# Nanobody substitutions at an arginine-bearing surface of a DnaJ J domain

An arginine projects from a helix of the target, the J domain of chaperone protein DnaJ 1 from Streptomyces coelicolor, and meets two acidic side chains and a leucine of the starting nanobody. All structures and binding effects described here are model predictions, and experiments might show something different.

Target sequence: DYYKVLGVPKDATEAEIKKAYRKLARENHPDANKGNVKAEERFKEISEANDILGDPKKRKEYDEAR

Starting nanobody: EVQLVESGGGLVQPGGSLTLSCAASGFTVSSSNMAWYRQAPGKKRELVAAIDTGGETDYMDSVKGRFTISRDNAKNSVYLQMNSLRAEDTAVYYCAREIEFPSFTLSWGQGTLVTVSS

Structure prediction before any mutation:
């Protein structure tokens, strides 16, 4: 569930999704968390979620397919 | 070639103020999210302040009300105004370019040292 990954509700606005993504990406970024395997895994999860939820067209398709 | 050059660091007493500058080249600061991060000895590098392409700002809680990030597009520069400085603000401060697409990517400057000490 990509909404759970970003920690936002299913009715989150595009702006709320973008803000959540930035916060989590900064916190878990490899450059700031060198050698931290958990942060690296988290960063990948966050990136996958944003690839879908951060694009209105992909988000709509994701929501409709559920 | 993207370059970010920080300046303005130094030694300052608690309660004092400093302005950090970041001169950018190889890209336009208005077209990217820009940020200041800091790293104290033995600590991870952490976000201090960010400004997005639309001018919306974000600050870490401990600096809200004391620090201000700003952008001067004519000079292709980013600034961090630091007021009411505390000992815990001592760190190397890094200017960063944040690229969100296709993946979140950071470009860093060399850093400028800020020391807050009596």
């Amino acid at each position: 569930d990509y909404y759970k990954v970003l920690g936002v509700p299913k009715d989150a606005t595009e702006a709320e999704i973008k803000k959540a993504y930035r916060k989590l990406a900064r916190e878990n970024h490899p450059d700031a968390n060198k050698g931290n395997v958990k942060a690296e895994e988290r960063f990948k999860e966050i990136s996958e979620a944003n690839d879908i939820l951060g694009d209105p067209k992909k988000r709509k398709e994701y929501d409709e397919a559920r | 070639e993207v370059q970010l050059v920080e300046s303005g660091g130094g030694l300052v007493q608690p309660g004092g103020s400093l302005t950090l500058s970041c001169a950018a080249s190889g890209f336009t600061v208005s077209s990217s999210n820009m940020a200041w991060y800091r790293q104290a000895p033995g600590k991870k590098r952490e976000l201090v302040a960010a400004i997005d392409t639309g001018g919306e700002t974000d600050y870490m809680d401990s600096v809200k009300g004391r620090f201000t990030i700003s952008r001067d597009n004519a000079k292709n520069s980013v600034y961090l105004q630091m007021n009411s400085l505390r000992a815990e603000d001592t760190a190397v401060y890094y200017c960063a370019r944040e690229i969100e697409f296709p993946s979140f990517t950071l470009s860093w400057g060399q850093g400028t040292l800020v020391t807050v000490s009596s």

Numbering runs sequentially along each chain, without an antibody scheme. The arginine is target R26, and its partners are binder D58, E98 and L47. One helical turn away, target R22 pairs with binder D52 and E100. Every substitution is made in the binder, on the best design so far, called the baseline.

## 1. Positions 98 and 100

The first variant changes E to Q at position 98 and E to G at position 100, both in CDR3. E98 forms a salt bridge with target R26, while E100 lies against target R22 and pairs with its charge. Predicted affinity falls sharply, and no reliable binding pose emerges. Removing two acids from a basic surface is the likely cause, though their shares cannot be separated.

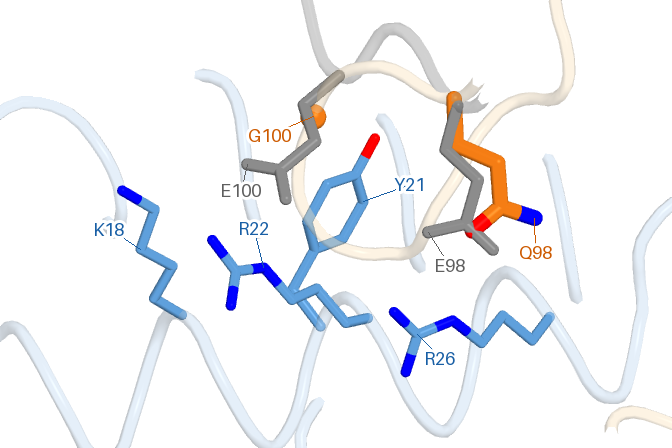
E to Q at position 98 and E to G at position 100 on the baseline's pose, with old side chains gray, new ones orange and target K18, Y21, R22 and R26 blue. These views use one predicted model apiece and draw its polar contacts as dashes; the text counts only contacts that most of the models share.

## 2. Positions 98 and 104

E to L at position 98 accompanies F to W at position 104. E98 pairs with target R26, and F104, also in CDR3, nestles among target Y21, R22, A25, R26, H29 and F43. The combination is computed to be strongly unfavorable. With the complex uncertain, either lost charge or an oversized ring could be responsible.

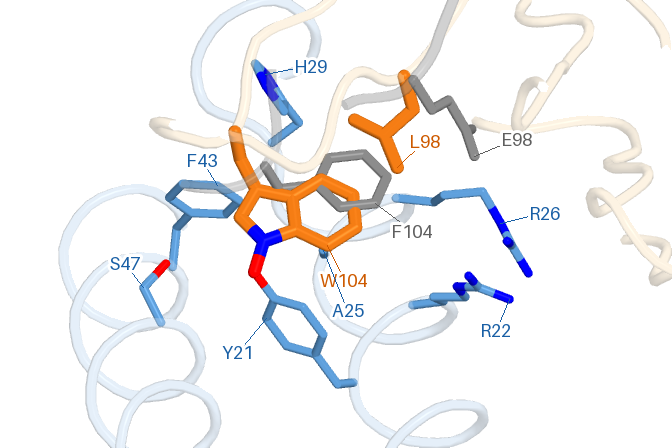
E to L at position 98 and F to W at position 104, near target Y21, R26, H29 and F43.

## 3. Position 52

In CDR2, D to L at position 52 replaces an acid that bridges to target R22. Predicted affinity rises, and this variant becomes the baseline. L52 rests against the same arginine. An arginine offers a hydrocarbon stem as well as a charged tip, and nonpolar contact may serve better here than a salt bridge that must compete with water.

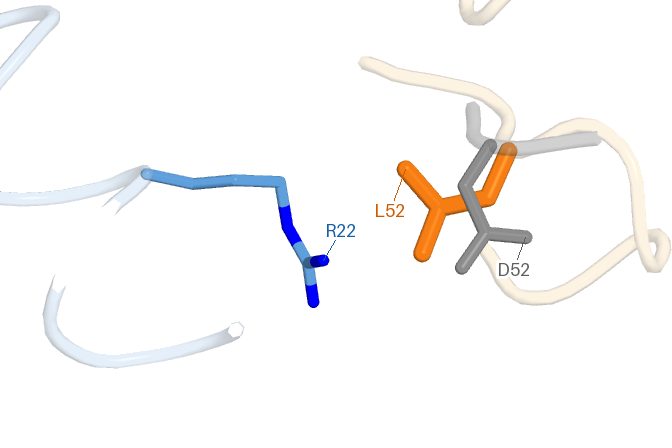
D to L at position 52, beside target R22.

## 4. Position 98

E to W at position 98 exchanges an acidic partner of target R26 for a large aromatic residue. The substitution is predicted to be very harmful, and the nanobody cannot be placed with confidence. Tryptophan can stack on arginine, but here that apparently cannot replace the charge pair.

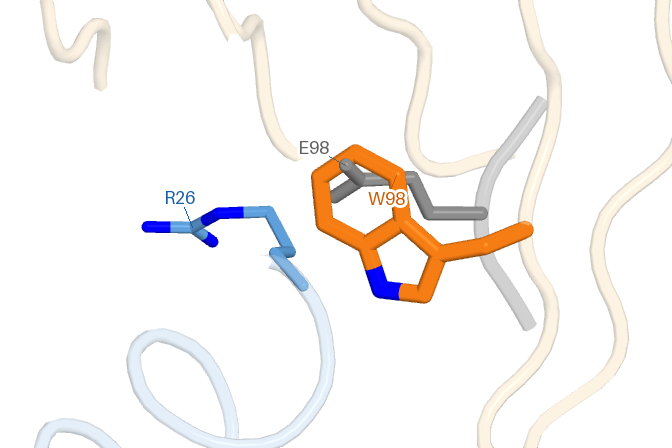
E to W at position 98, beside target R26.

## 5. Positions 52 and 103

This variant combines L to D at position 52 with S to A at position 103. L52 leans on target R22, whereas S103 in CDR3 only grazes target Y21. The result is computed to be unfavorable, so L52 stays. D52 recovers its salt bridge and A103 remains peripheral. Together with variant 3, this points to the loss of nonpolar contact at position 52.

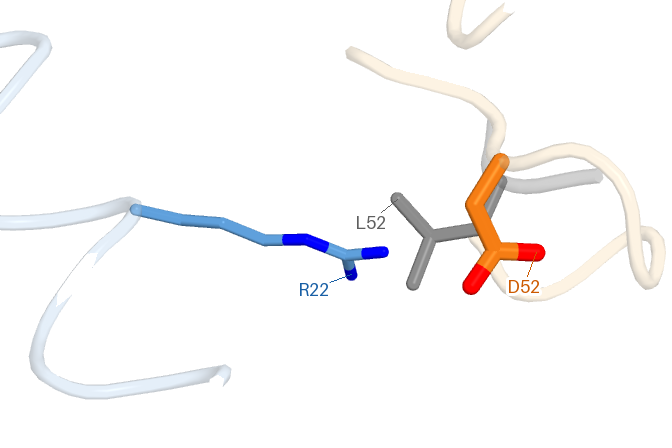
L to D at position 52, beside target R22.

## 6. Positions 52 and 101

L to I at position 52 comes with F to Q at position 101. L52 contacts target R22, and F101 in CDR3 brushes target D51. The pair is predicted to be helpful, and both substitutions enter the baseline. I52 still lies against R22, while Q101 lightly touches target N50. Isoleucine may fit better, or a polar residue may suit the interface edge, but neither effect is isolated.

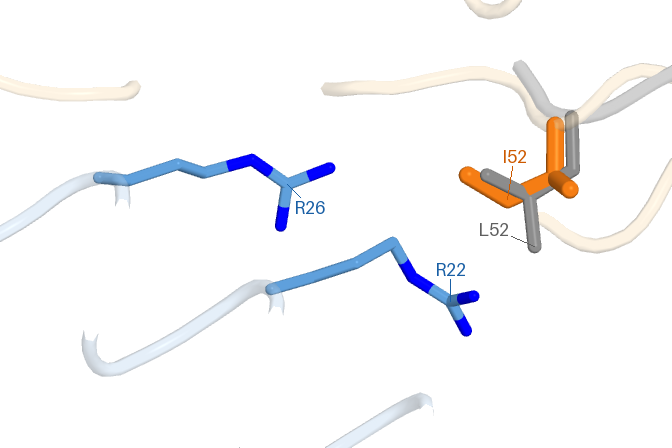
L to I at position 52, with target R22 and R26.

## 7. Position 106

L to Y at position 106 alters a CDR3 residue that sits against target H29. Predicted affinity rises, and Y106 is carried forward. The tyrosine keeps that contact, perhaps giving the histidine ring a broader, flatter partner. Elsewhere, binder E56 gains a salt bridge to target K19, binder Y37 loses contact with target R26, and binder K44 loses its hydrogen bond to the backbone of target E27. The benefit may therefore not be wholly local.

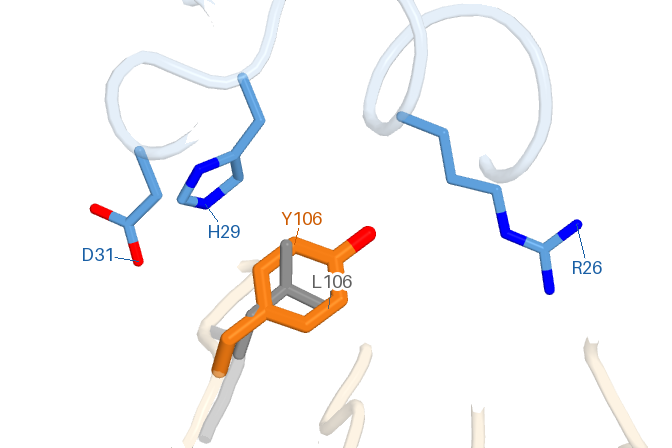
L to Y at position 106, with target R26, H29 and D31.

## 8. Positions 98 and 106

E to Q at position 98 is joined by Y to L at position 106. In the baseline, E98 both lies against and bridges to target R26, and Y106 meets target H29. The computed effect is strongly unfavorable, with no dependable pose. The leucine undoes the preceding gain, and glutamine, similar to glutamate in shape but neutral, probably adds to the loss.

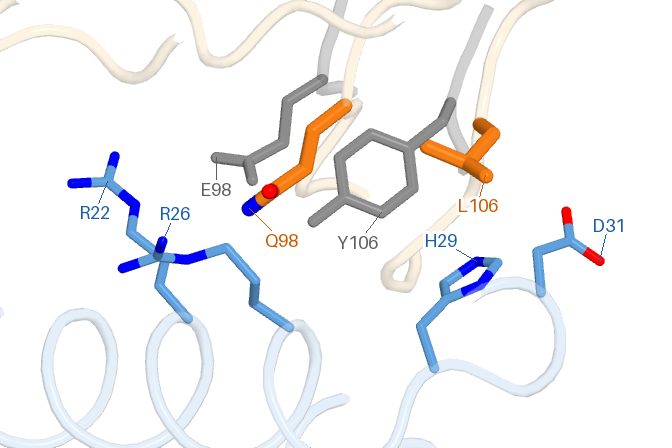
E to Q at position 98 and Y to L at position 106, with target R22, R26, H29 and D31.

## 9. Positions 104 and 106

Here the substitutions are F to L at position 104 and Y to F at position 106. F104 occupies the pocket around target A25 and F43, and Y106 adjoins target H29. Predicted affinity falls steeply. L104 makes backbone hydrogen bonds to target Y21 and H29 but no longer packs against Y21 or R22. F106 touches target H29 and D31, and binder K44 regains its bond to target E27. An underfilled pocket is a plausible cause, although the missing tyrosine hydroxyl may also matter.

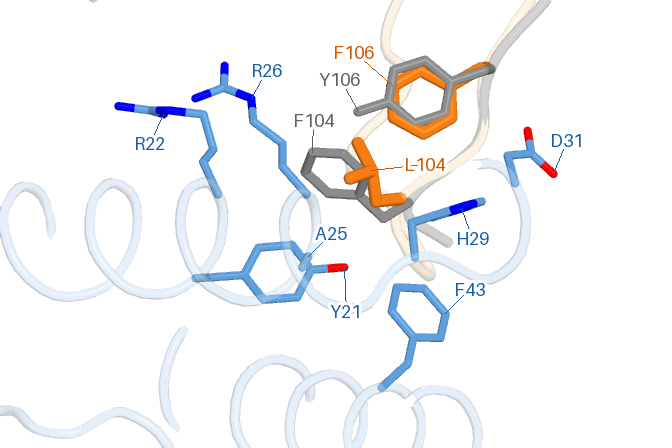
F to L at position 104 and Y to F at position 106, near target Y21, R22, H29, D31 and F43.

## 10. Position 58

D to S at position 58 replaces the CDR2 acid that pairs with target R26. The change is predicted to be harmful. S58 scarcely reaches the arginine, and binder E100 loses its packing against target R22. R26 thus seems to benefit from a second acidic partner even when E98 is present.

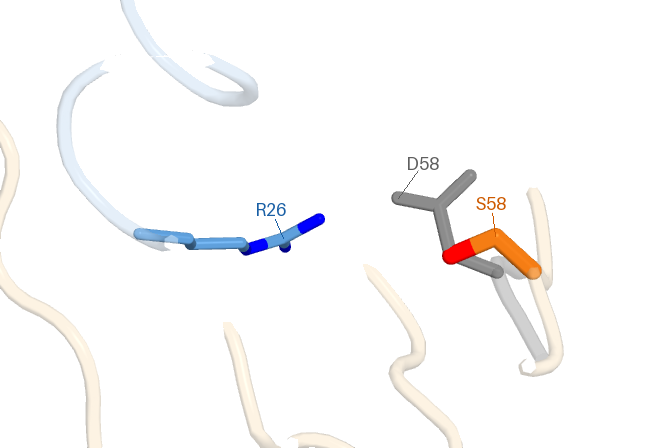
D to S at position 58, beside target R26.

## 11. Positions 98 and 104

E to W at position 98 and F to V at position 104 alter a salt-bridge partner of target R26 and the ring in the neighboring pocket. Predicted affinity falls far below the baseline. No trustworthy complex results, plausibly because the charge pair is gone and valine is too short to fill the pocket.

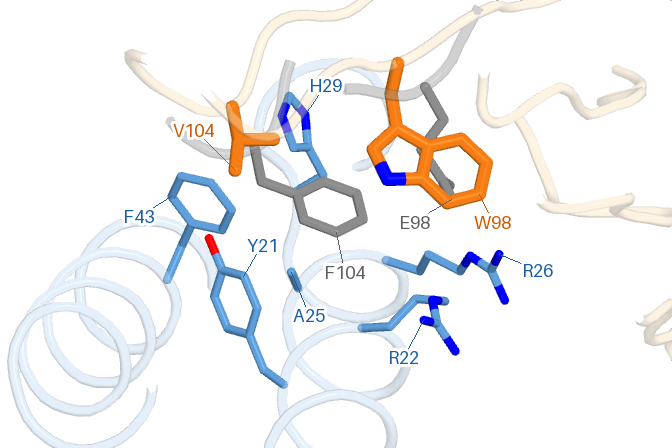
E to W at position 98 and F to V at position 104 on the baseline's pose, near target Y21, R26, H29 and F43.

## 12. Position 98

E to R at position 98 reverses the charge of a residue paired with target R26. This is computed to be highly unfavorable, and the binding geometry is unresolved. Two arginines facing each other would be expected to repel.

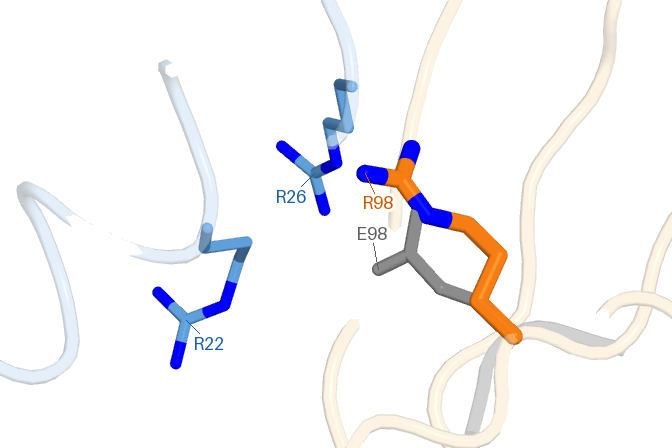
E to R at position 98 on the baseline's pose, with target R22 and R26.

## 13. Position 106

Y to T at position 106 puts a small polar residue in place of the ring against target H29. A large fall in predicted affinity follows. T106 only skims target H29 and D31. The salt bridges from binder E56 to target K19 and binder D58 to target R26 disappear, as does the packing of binder W108 on target D31. A large side chain here may help seat the wider interface.

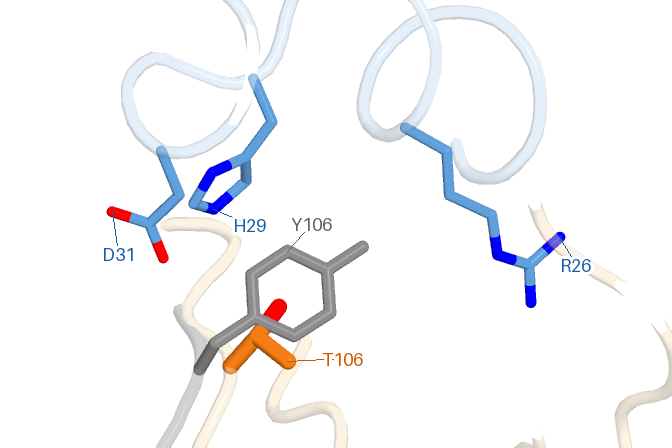
Y to T at position 106, with target R26, H29 and D31.

## 14. Positions 58 and 104

D to N at position 58 is paired with F to P at position 104. D58 bridges to target R26, while F104 fills its pocket and makes a backbone hydrogen bond to target H29. Together they are predicted to be very harmful, leaving no credible pose. Asparagine lacks the charge, and proline lacks both the aromatic ring and a backbone NH, so either could contribute.

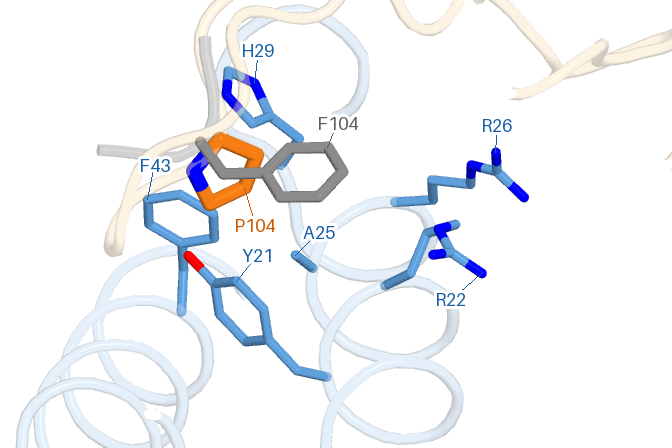
F to P at position 104 on the baseline's pose, with target Y21, R22, A25, R26, H29 and F43.

## 15. Position 33

In the binder's CDR1, N to T at position 33 changes a residue in marginal contact with target R22. The substitution is computed to be strongly unfavorable. T33 just reaches target R26, binder I52 loses its packing on target R22, and binder Y106 gains contact with target D31. The branched threonine may disturb its neighbors, but these shifts do not readily explain so large an effect.

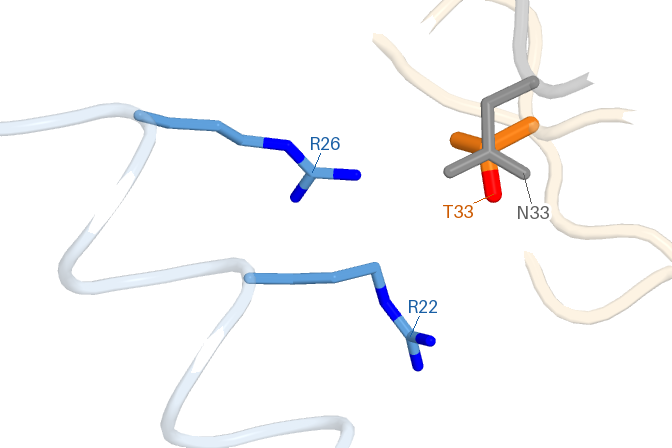
N to T at binder position 33, with target R22 and R26.

## 16. Position 98

E to W at position 98 again replaces the partner of target R26, now as the sole change to a baseline containing I52, Q101 and Y106. Predicted affinity falls sharply, and the pose is uncertain. The substitutions gained since variant 4 apparently do not make this glutamate dispensable.

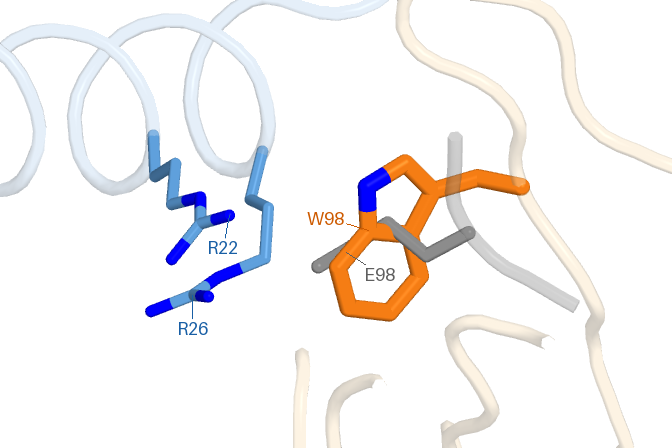
E to W at position 98, with target R22 and R26.

## 17. Position 98

E to G at position 98 removes the side chain that lies along target R26 and pairs with it. The removal is predicted to be very harmful, and no convincing arrangement is found. Since glycine adds no bulk, crowding cannot explain every loss at this position, and the missing carboxylate is the likelier common cause.

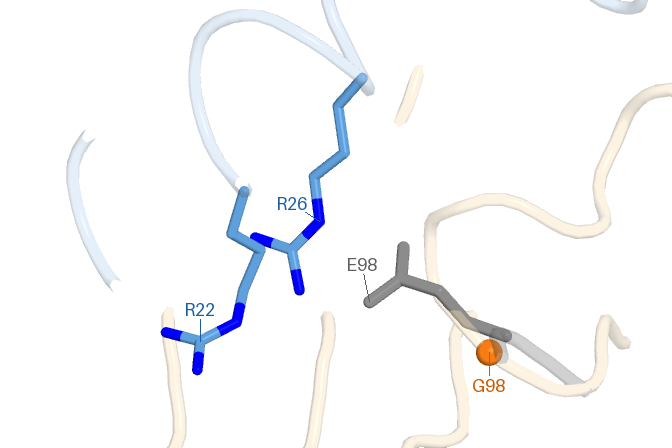
E to G at position 98 on the baseline's pose, with target R22 and R26.

## 18. Position 104

F to K at position 104 substitutes a flexible, charged chain for the ring enclosed by target Y21, R22, A25, R26, H29 and F43. The computed outcome is highly unfavorable, without a well-defined complex. Lysine probably forfeits aromatic packing while bringing positive charge close to two arginines.

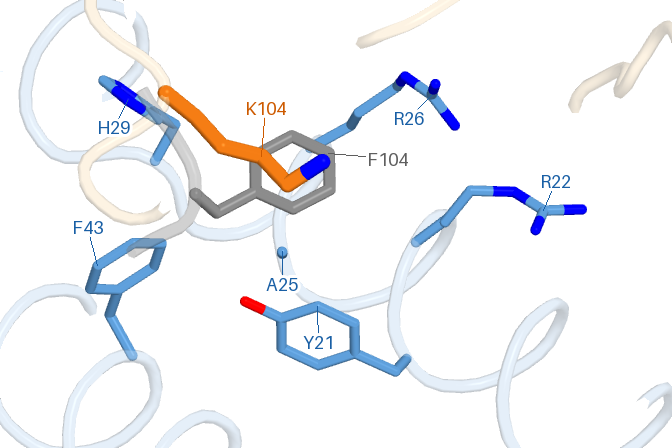
F to K at position 104, with target Y21, R22, A25, R26, H29 and F43.

## 19. Position 52

I to E at position 52 places an acid where isoleucine rests on target R22. Predicted affinity falls greatly, and the modelled pose is too uncertain to give contacts. As with aspartate, the position seems to prefer nonpolar contact to a complementary charge.

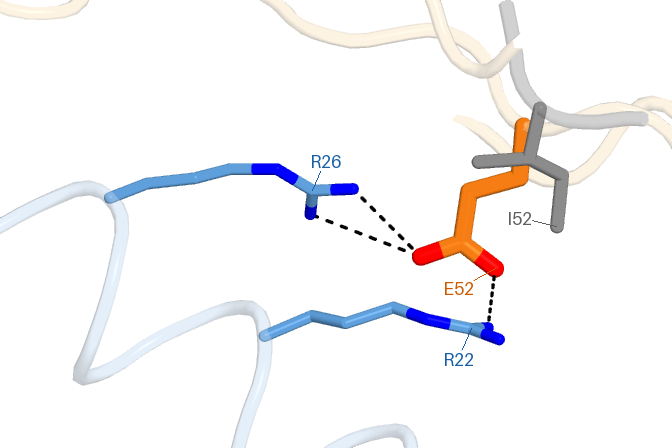
I to E at position 52, with target R22 and R26.

## The resulting design and the target's preferences

The best design overall is variant 7, which differs from the start by D to I at position 52, F to Q at position 101 and L to Y at position 106. Its predicted binding is far better than that of the starting nanobody, although the interface is modelled with only moderate confidence.

Final nanobody: EVQLVESGGGLVQPGGSLTLSCAASGFTVSSSNMAWYRQAPGKKRELVAAIITGGETDYMDSVKGRFTISRDNAKNSVYLQMNSLRAEDTAVYYCAREIEQPSFTYSWGQGTLVTVSS

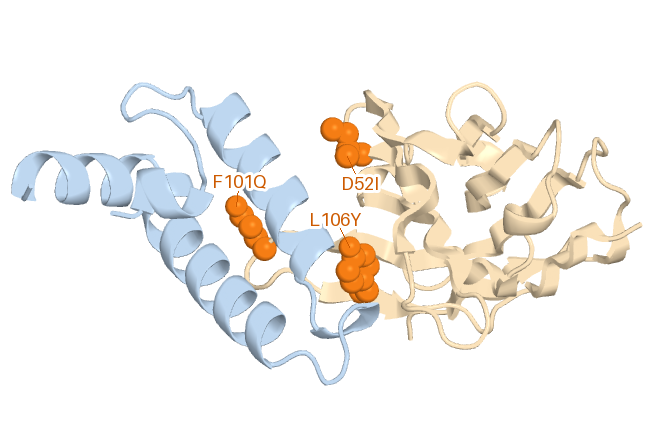
The final complex, with the target pale blue, the binder pale orange and the side chains that differ from the start as orange spheres.

The predictions favor a binder that treats the two target arginines differently. R26 calls for acids, above all E98, supported by D58. R22 keeps an acidic partner in E100, whose contribution is never isolated, but is best met at position 52 by isoleucine or leucine. Aromatic residues carry the adjoining surface, with F104 in the pocket bounded by target Y21, A25, H29 and F43, and Y106 against H29. Around this core, binder E56 pairs with target K19 and framework W108 bonds to target D31, though neither is varied.

The same predictions argue against removing the charge at position 58 or 98, putting an acid at 52, replacing the phenylalanine at 104 or shrinking 106 to threonine. They also favor keeping binder N33 over threonine, despite its slight direct contact with the target.